User: The target is the Integron Cassette Protein Hfx-Cass5 domain-containing protein.

Target sequence: MKKEILKKIEVLESGKLILILENKGQSYYQFVYREAAGVYWNPSLNGFISTEPKDWSYSKWFSHIVEVVNKTGIQLALSDNTEWIGLDSSDKEIILTEYSDQS

Starting minibinder: SAQVEEDLRIFRRILEPYVEDLWARVLREPENEDARRFAEFLEALVEGIKRGLTPEVLYRAVYRYKGRVDPKKFPNLYQSINDALQFLREQIEQ

Structure prediction before any mutation:
Amino acid sequence: MKKEILKKIEVLESGKLILILENKGQSYYQFVYREAAGVYWNPSLNGFISTEPKDWSYSKWFSHIVEVVNKTGIQLALSDNTEWIGLDSSDKEIILTEYSDQS
Amino acid sequence: SAQVEEDLRIFRRILEPYVEDLWARVLREPENEDARRFAEFLEALVEGIKRGLTPEVLYRAVYRYKGRVDPKKFPNLYQSINDALQFLREQIEQ
Repeated sequence: MKKEILKKIEVLESGKLILILENKGQSYYQFVYREAAGVYWNPSLNGFISTEPKDWSYSKWFSHIVEVVNKTGIQLALSDNTEWIGLDSSDKEIILTEYSDQS
Repeated sequence: SAQVEEDLRIFRRILEPYVEDLWARVLREPENEDARRFAEFLEALVEGIKRGLTPEVLYRAVYRYKGRVDPKKFPNLYQSINDALQFLREQIEQ
């Protein structure tokens, strides 16, 4: 299991949610592409990103990205230093309640 | 090394469901030669890892295969080959 600490959780101007890693991601993260699930790796931003948000809240998108990536053997974890950009407090609270103790 | 073995294990775990997705696409698009050869390539890569081939052996085989692939005809396969070569080179240098 590969453990990756999240540096930032950000809603981009496009409306897509990205989970940016603290450390440089592995080159093989390019193969995490899951077209039907709408999840892929963005090497320029160093993060796992949604392809297109539809009818879901950002907290649901967060859970979805984490689930897709964790199934590949890459464990994504929050830290005390994780930055939150563009998410409202309700989405952040849901995520923190569900994922904050991932060690 | 133990880190290389772990990274190859994760790589295989990522590839296996991708191979399944590509074969499903081939069933829907039987004339899509790019998708079929892409599926075959990733499946062969998974098999090489399962057989315990080293990153160096895998790299040489993939590099030789790259020379026989027209990137205009097989753009997705070609990109996948380059991504695999980058990963394998990193494992060799590690």

Model: Every structure and binding outcome discussed here is computed, not measured.

User: What happens to the binder with tyrosine in place of Arg13 and arginine in place of Tyr18?

Model: Predicted affinity is lower. On the binder's first helix, Arg13 originally rests against target Thr72, and Tyr18 against target Phe31 and Tyr33. The candidate cannot be placed reliably, and neither replacement can be blamed alone. The starting design remains the reference.

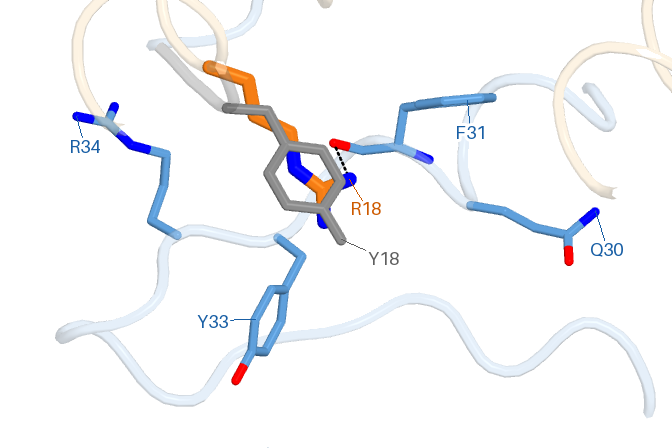
Arginine in place of Tyr18 near target Phe31 and Tyr33, with the old side chain gray, the new orange and target residues blue. Only one of the repeated predictions is pictured each time, with dashes for its possible hydrogen bonds; the text follows the consensus of the predictions, so the two can differ.

User: And aspartate in place of Phe74, with methionine in place of Asp83?

Model: The modelled interface deteriorates, so neither is kept. The binder's loop residue Phe74 has no lasting target contact, while Asp83, on helix 4, meets target Phe31. The new arrangement is uncertain; losing the aromatic ring might unsettle the binder itself.

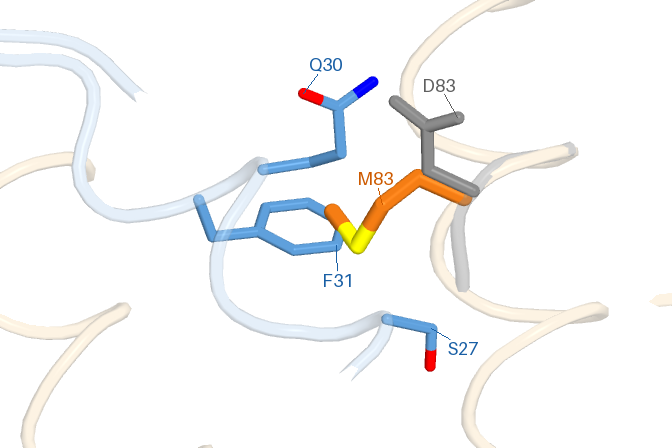
Methionine in place of Asp83, overlaid on the reference pose beside target Gln30 and Phe31.

User: What about isoleucine in place of Tyr18 and phenylalanine in place of Leu53?

Model: Predicted affinity is much lower, and the reference stands. Binder position 18 loses the ring that lay against target Phe31 and Tyr33, while Leu53 occupies a loop off the interface. Without a dependable model, the cause stays open.

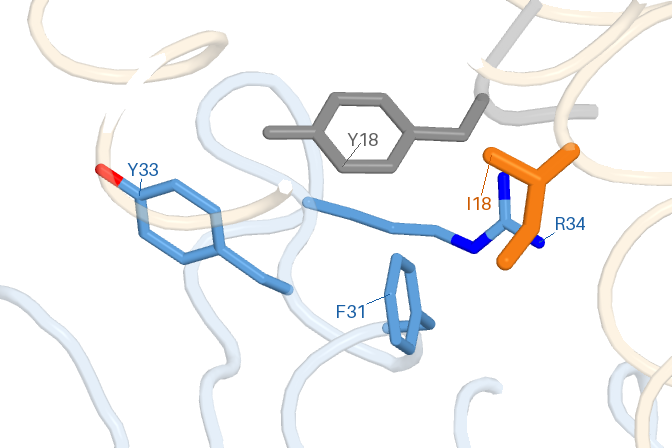
Isoleucine in place of Tyr18, near target Phe31, Tyr33 and Arg34.

User: Aspartate in place of Asn32?

Model: Predicted affinity is essentially unchanged. Neither side chain on this binder loop consistently reaches the target, and asparagine stays.

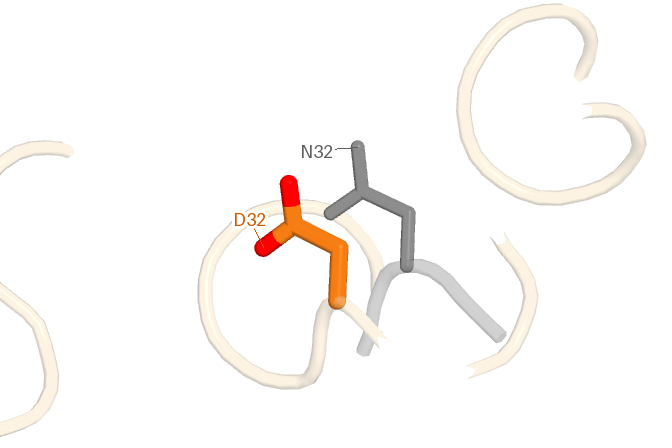
Aspartate in place of Asn32, with no target residue nearby.

User: Asparagine in place of Arg13?

Model: The modelled interface improves, making this candidate the reference. Both side chains lean on target Thr72, so the contacts don't explain the gain. A short, neutral amide may simply fit more easily.

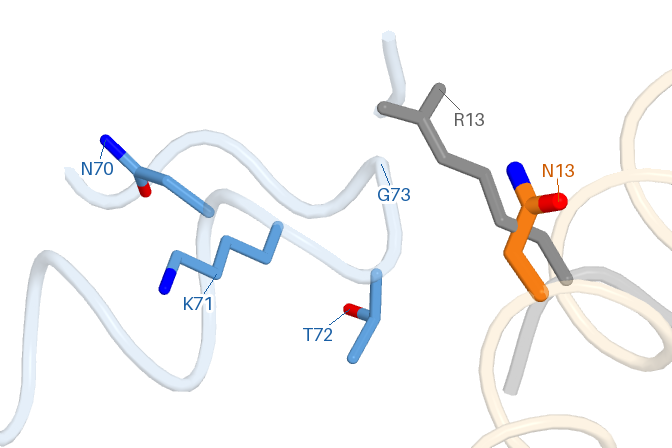
Asparagine in place of Arg13, beside target Lys71 and Thr72.

User: How does glutamate in place of Gln86 fare?

Model: It lowers predicted affinity and is dropped. Either residue on binder helix 4 touches target Ser27, so glutamate may pay for partly burying a charge without gaining a bond.

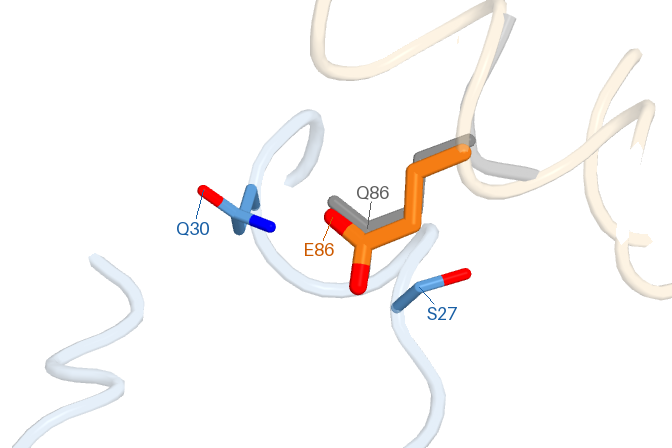
Glutamate in place of Gln86, near target Ser27 and Gln30.

User: Serine in place of Phe87?

Model: The modelled interface deteriorates sharply, so phenylalanine stays. Its ring, on binder helix 4, lies against target Tyr28. The candidate has no trustworthy placement, suggesting that this reference depends on that packing.

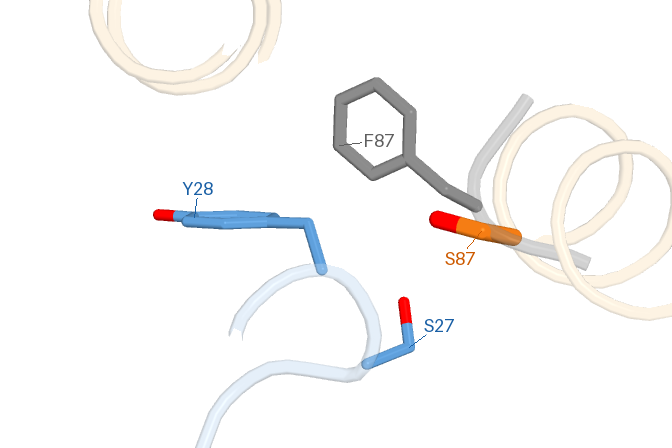
Serine in place of Phe87, overlaid on the reference pose near target Ser27 and Tyr28.

User: What if serine in place of Phe87 comes with methionine in place of Asp83?

Model: Predicted affinity is again much lower, and both are discarded. The original residues touch target Tyr28 and Phe31 respectively; where their replacements settle is unclear. Methionine is not enough to offset the serine.

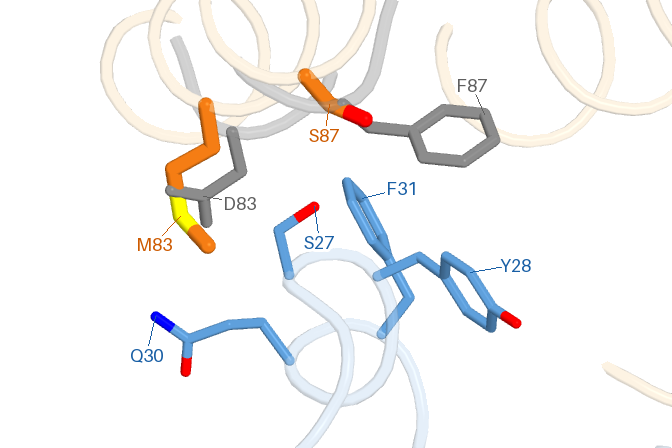
Methionine in place of Asp83 and serine in place of Phe87, overlaid on the reference pose near target Tyr28 and Phe31.

User: Leucine in place of Pro17, with methionine in place of Asp83?

Model: Predicted affinity is higher, and both enter the reference. On binder helix 1, Leu17 keeps proline's contact with target Arg34 and also reaches target Thr72. Met83 spans target Gln30 and Phe31, plausibly suiting that ring better than a charged aspartate. Binder Asn13 gains a hydrogen bond to the target's Thr72 backbone. Target Arg34 gains a salt bridge with binder Asp21 but loses its bond to the binder's Ile14 backbone. This comparison cannot divide the credit.

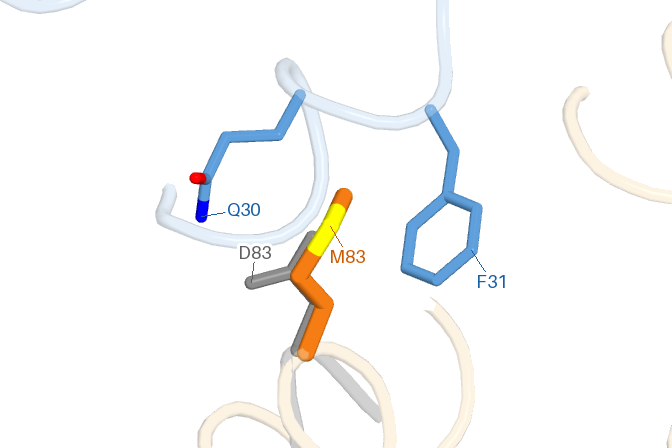
Methionine in place of Asp83, beside target Gln30 and Phe31.

User: Methionine in place of Glu20 and leucine in place of Glu90?

Model: The modelled interface deteriorates greatly; both glutamates stay. Binder Glu20, on helix 1, pairs with the charge of target Arg34, and Glu90, on helix 4, hydrogen-bonds to target Ser27. The nonpolar replacements do neither, and binder Asp7 also loses hold of target Tyr28.

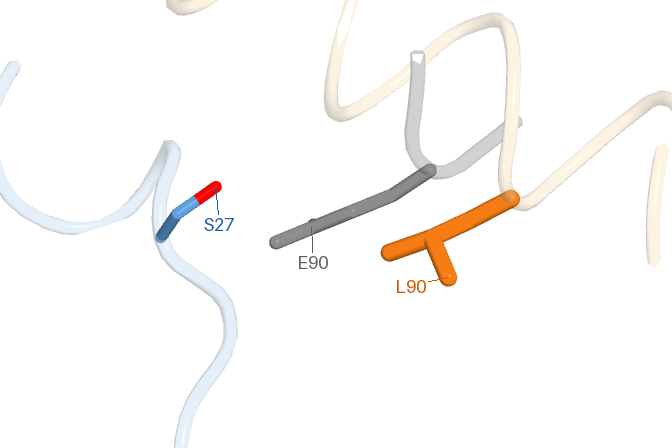
Leucine in place of Glu90, near target Ser27.

User: Valine in place of Ile14 and asparagine in place of Arg25?

Model: Much lower predicted affinity rules out this helix 1 pair. Valine still meets target Tyr28, Phe31, Val32 and Thr72, though it may fill the space less well. Asparagine only grazes target Glu35, where arginine formed a salt bridge. Binder Asp7 and Asn13 lose hydrogen bonds too. Either replacement could be responsible.

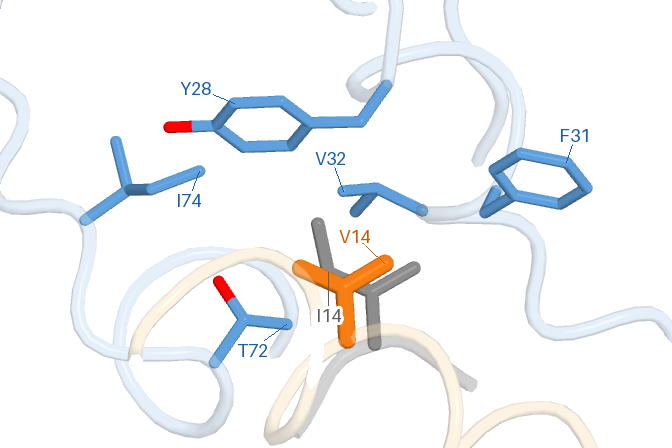
Valine in place of Ile14, among target Tyr28, Phe31, Val32 and Thr72.

User: What does serine in place of Phe87 do in the current reference?

Model: Here the modelled interface improves, and serine is adopted. Like phenylalanine it touches target Tyr28, but it also hydrogen-bonds to that residue's backbone and meets target Ser27. Binder Gln86 and Glu90 gain bonds to target Gln30 and Ser27 respectively. Only Leu17 separates this candidate from the earlier serine and methionine pair, so leucine may steady the complex enough for a small polar residue to pay off.

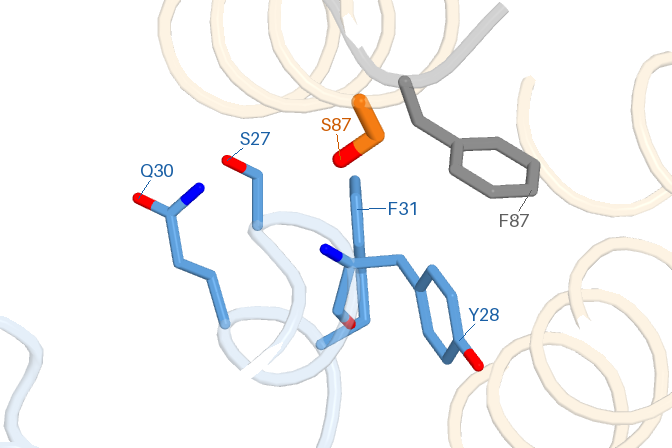
Serine in place of Phe87, beside target Ser27 and Tyr28.

User: Lysine in place of Tyr18 and glutamate in place of Gln86?

Model: Together they give higher predicted affinity and become the reference. Lys18 trades tyrosine's contact with target Phe31 for a hydrogen bond to the target's Tyr33 backbone. Glu86 keeps the bond to target Gln30 and adds one to target Ser27. Glutamate was unfavorable earlier, so either its new surroundings suit it or lysine outweighs its cost.

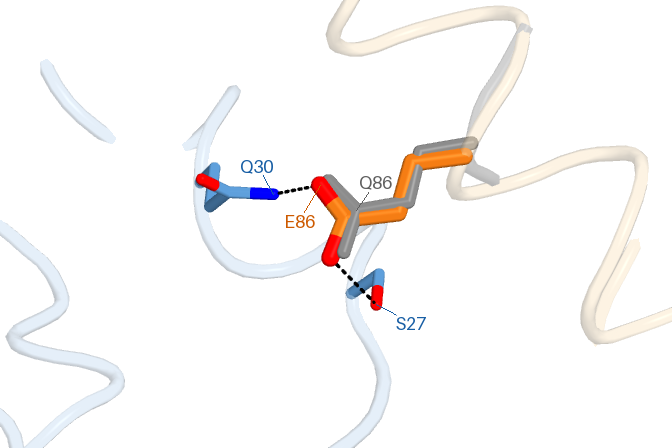
Glutamate in place of Gln86, beside target Ser27 and Gln30.

User: Proline in place of Leu17?

Model: Predicted affinity is far lower, so leucine stays. Proline touches target Arg34 but misses target Lys71 and Thr72. Binder Asp21 gains a salt bridge to target Arg34 while losing its bonds to the target backbone. Leucine's longer nonpolar reach appears important.

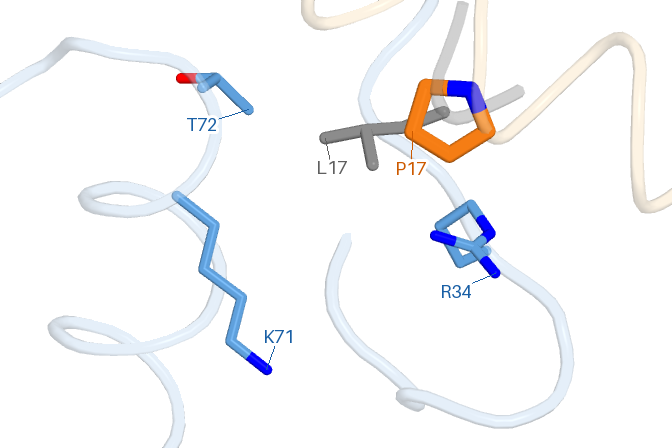
Proline in place of Leu17, near target Arg34, Lys71 and Thr72.

User: Serine in place of Asp21?

Model: The modelled interface holds about level, and aspartate is retained. On binder helix 1, serine still touches target Arg34 but gives up hydrogen bonds to the backbone of target Glu35 and Ala36. Removing a negative charge beside that glutamate may compensate.

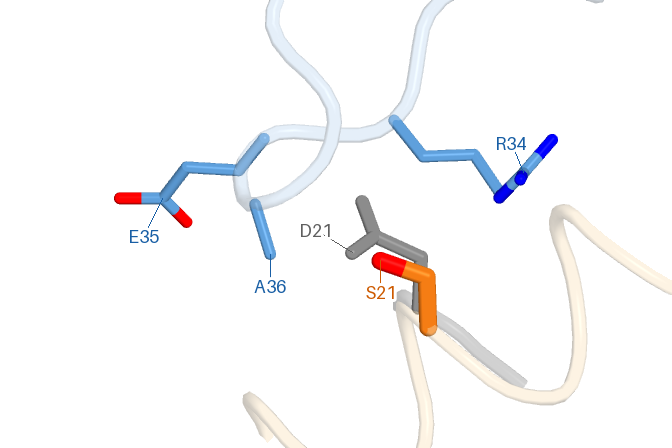
Serine in place of Asp21, near target Arg34, Glu35 and Ala36.

User: Phenylalanine in place of Ser87?

Model: The modelled interface deteriorates severely, and serine stays. The ring touches target Tyr28 but cannot make serine's bond to its backbone, and contact with target Ser27 disappears. Binder Asp21 loses its backbone bonds too, suggesting that bulk here now shifts the wider fit.

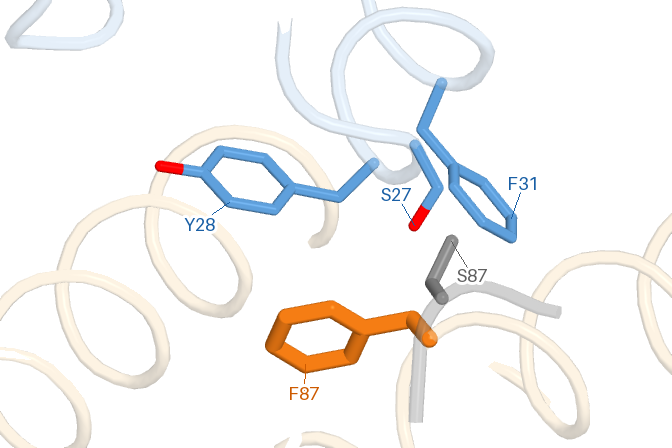
Phenylalanine in place of Ser87, near target Ser27, Tyr28 and Phe31.

User: Phenylalanine in place of Leu42 and tryptophan in place of Met83?

Model: Predicted affinity is lower, so neither is kept. Position 42, on binder helix 2, still meets target Phe31, and position 83 still meets target Gln30 and Phe31. Binder Asp21 shifts from target Glu35 to a salt bridge with target Arg34. The larger rings may crowd the site, though neither is tested alone.

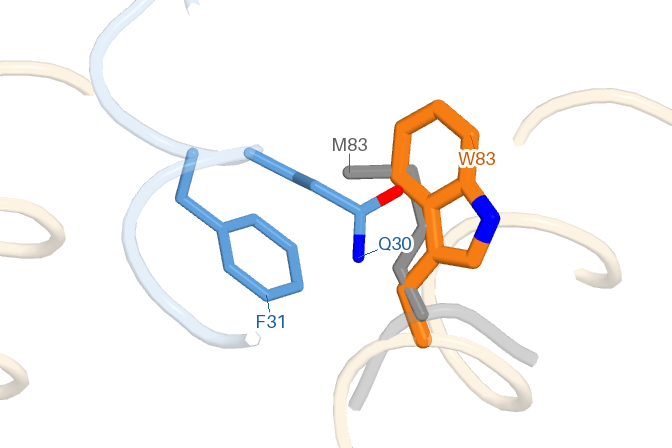
Tryptophan in place of Met83, beside target Gln30 and Phe31.

User: Which design is best overall?

Model: The one carrying Asn13, Leu17, Lys18, Met83, Glu86 and Ser87. Its interface is confidently modelled, and its predicted affinity is far higher than the starting design's.

Final sequence: SAQVEEDLRIFRNILELKVEDLWARVLREPENEDARRFAEFLEALVEGIKRGLTPEVLYRAVYRYKGRVDPKKFPNLYQSINMALESLREQIEQ

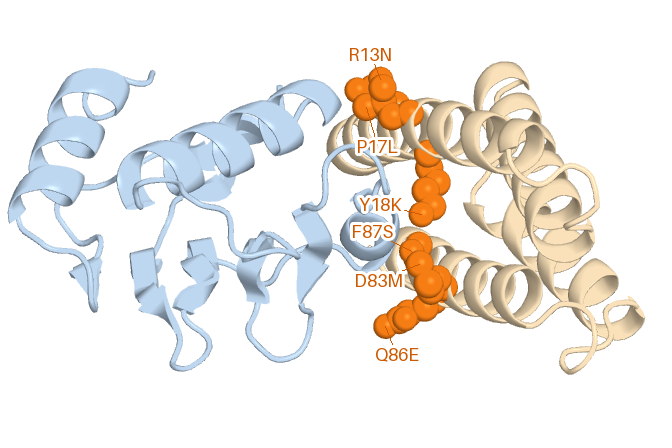
The final complex, with the target pale blue, the binder pale orange and the replaced side chains as orange spheres.

User: What does this target want from a binder?

Model: The predictions favor nonpolar cover for target Tyr28 and Phe31, supplied by binder Ile10, Phe11, Ile14, Leu15, Leu42 and Met83. Near target Thr72, they prefer a short amide at binder position 13 and leucine at 17. With that leucine present, a small hydrogen-bonding residue at 87 beats phenylalanine; without it, the preference reverses.

Around this core they favor polar partners: binder Lys18 for the target's Tyr33 backbone, and binder Glu86 and Glu90 for target Ser27, although Glu86 appears in a gain only alongside Lys18. They argue against proline at binder position 17 and, on evidence from paired replacements only, against nonpolar residues at 20 and 90, shorter ones at 14 and 25, and large rings at 42 and 83.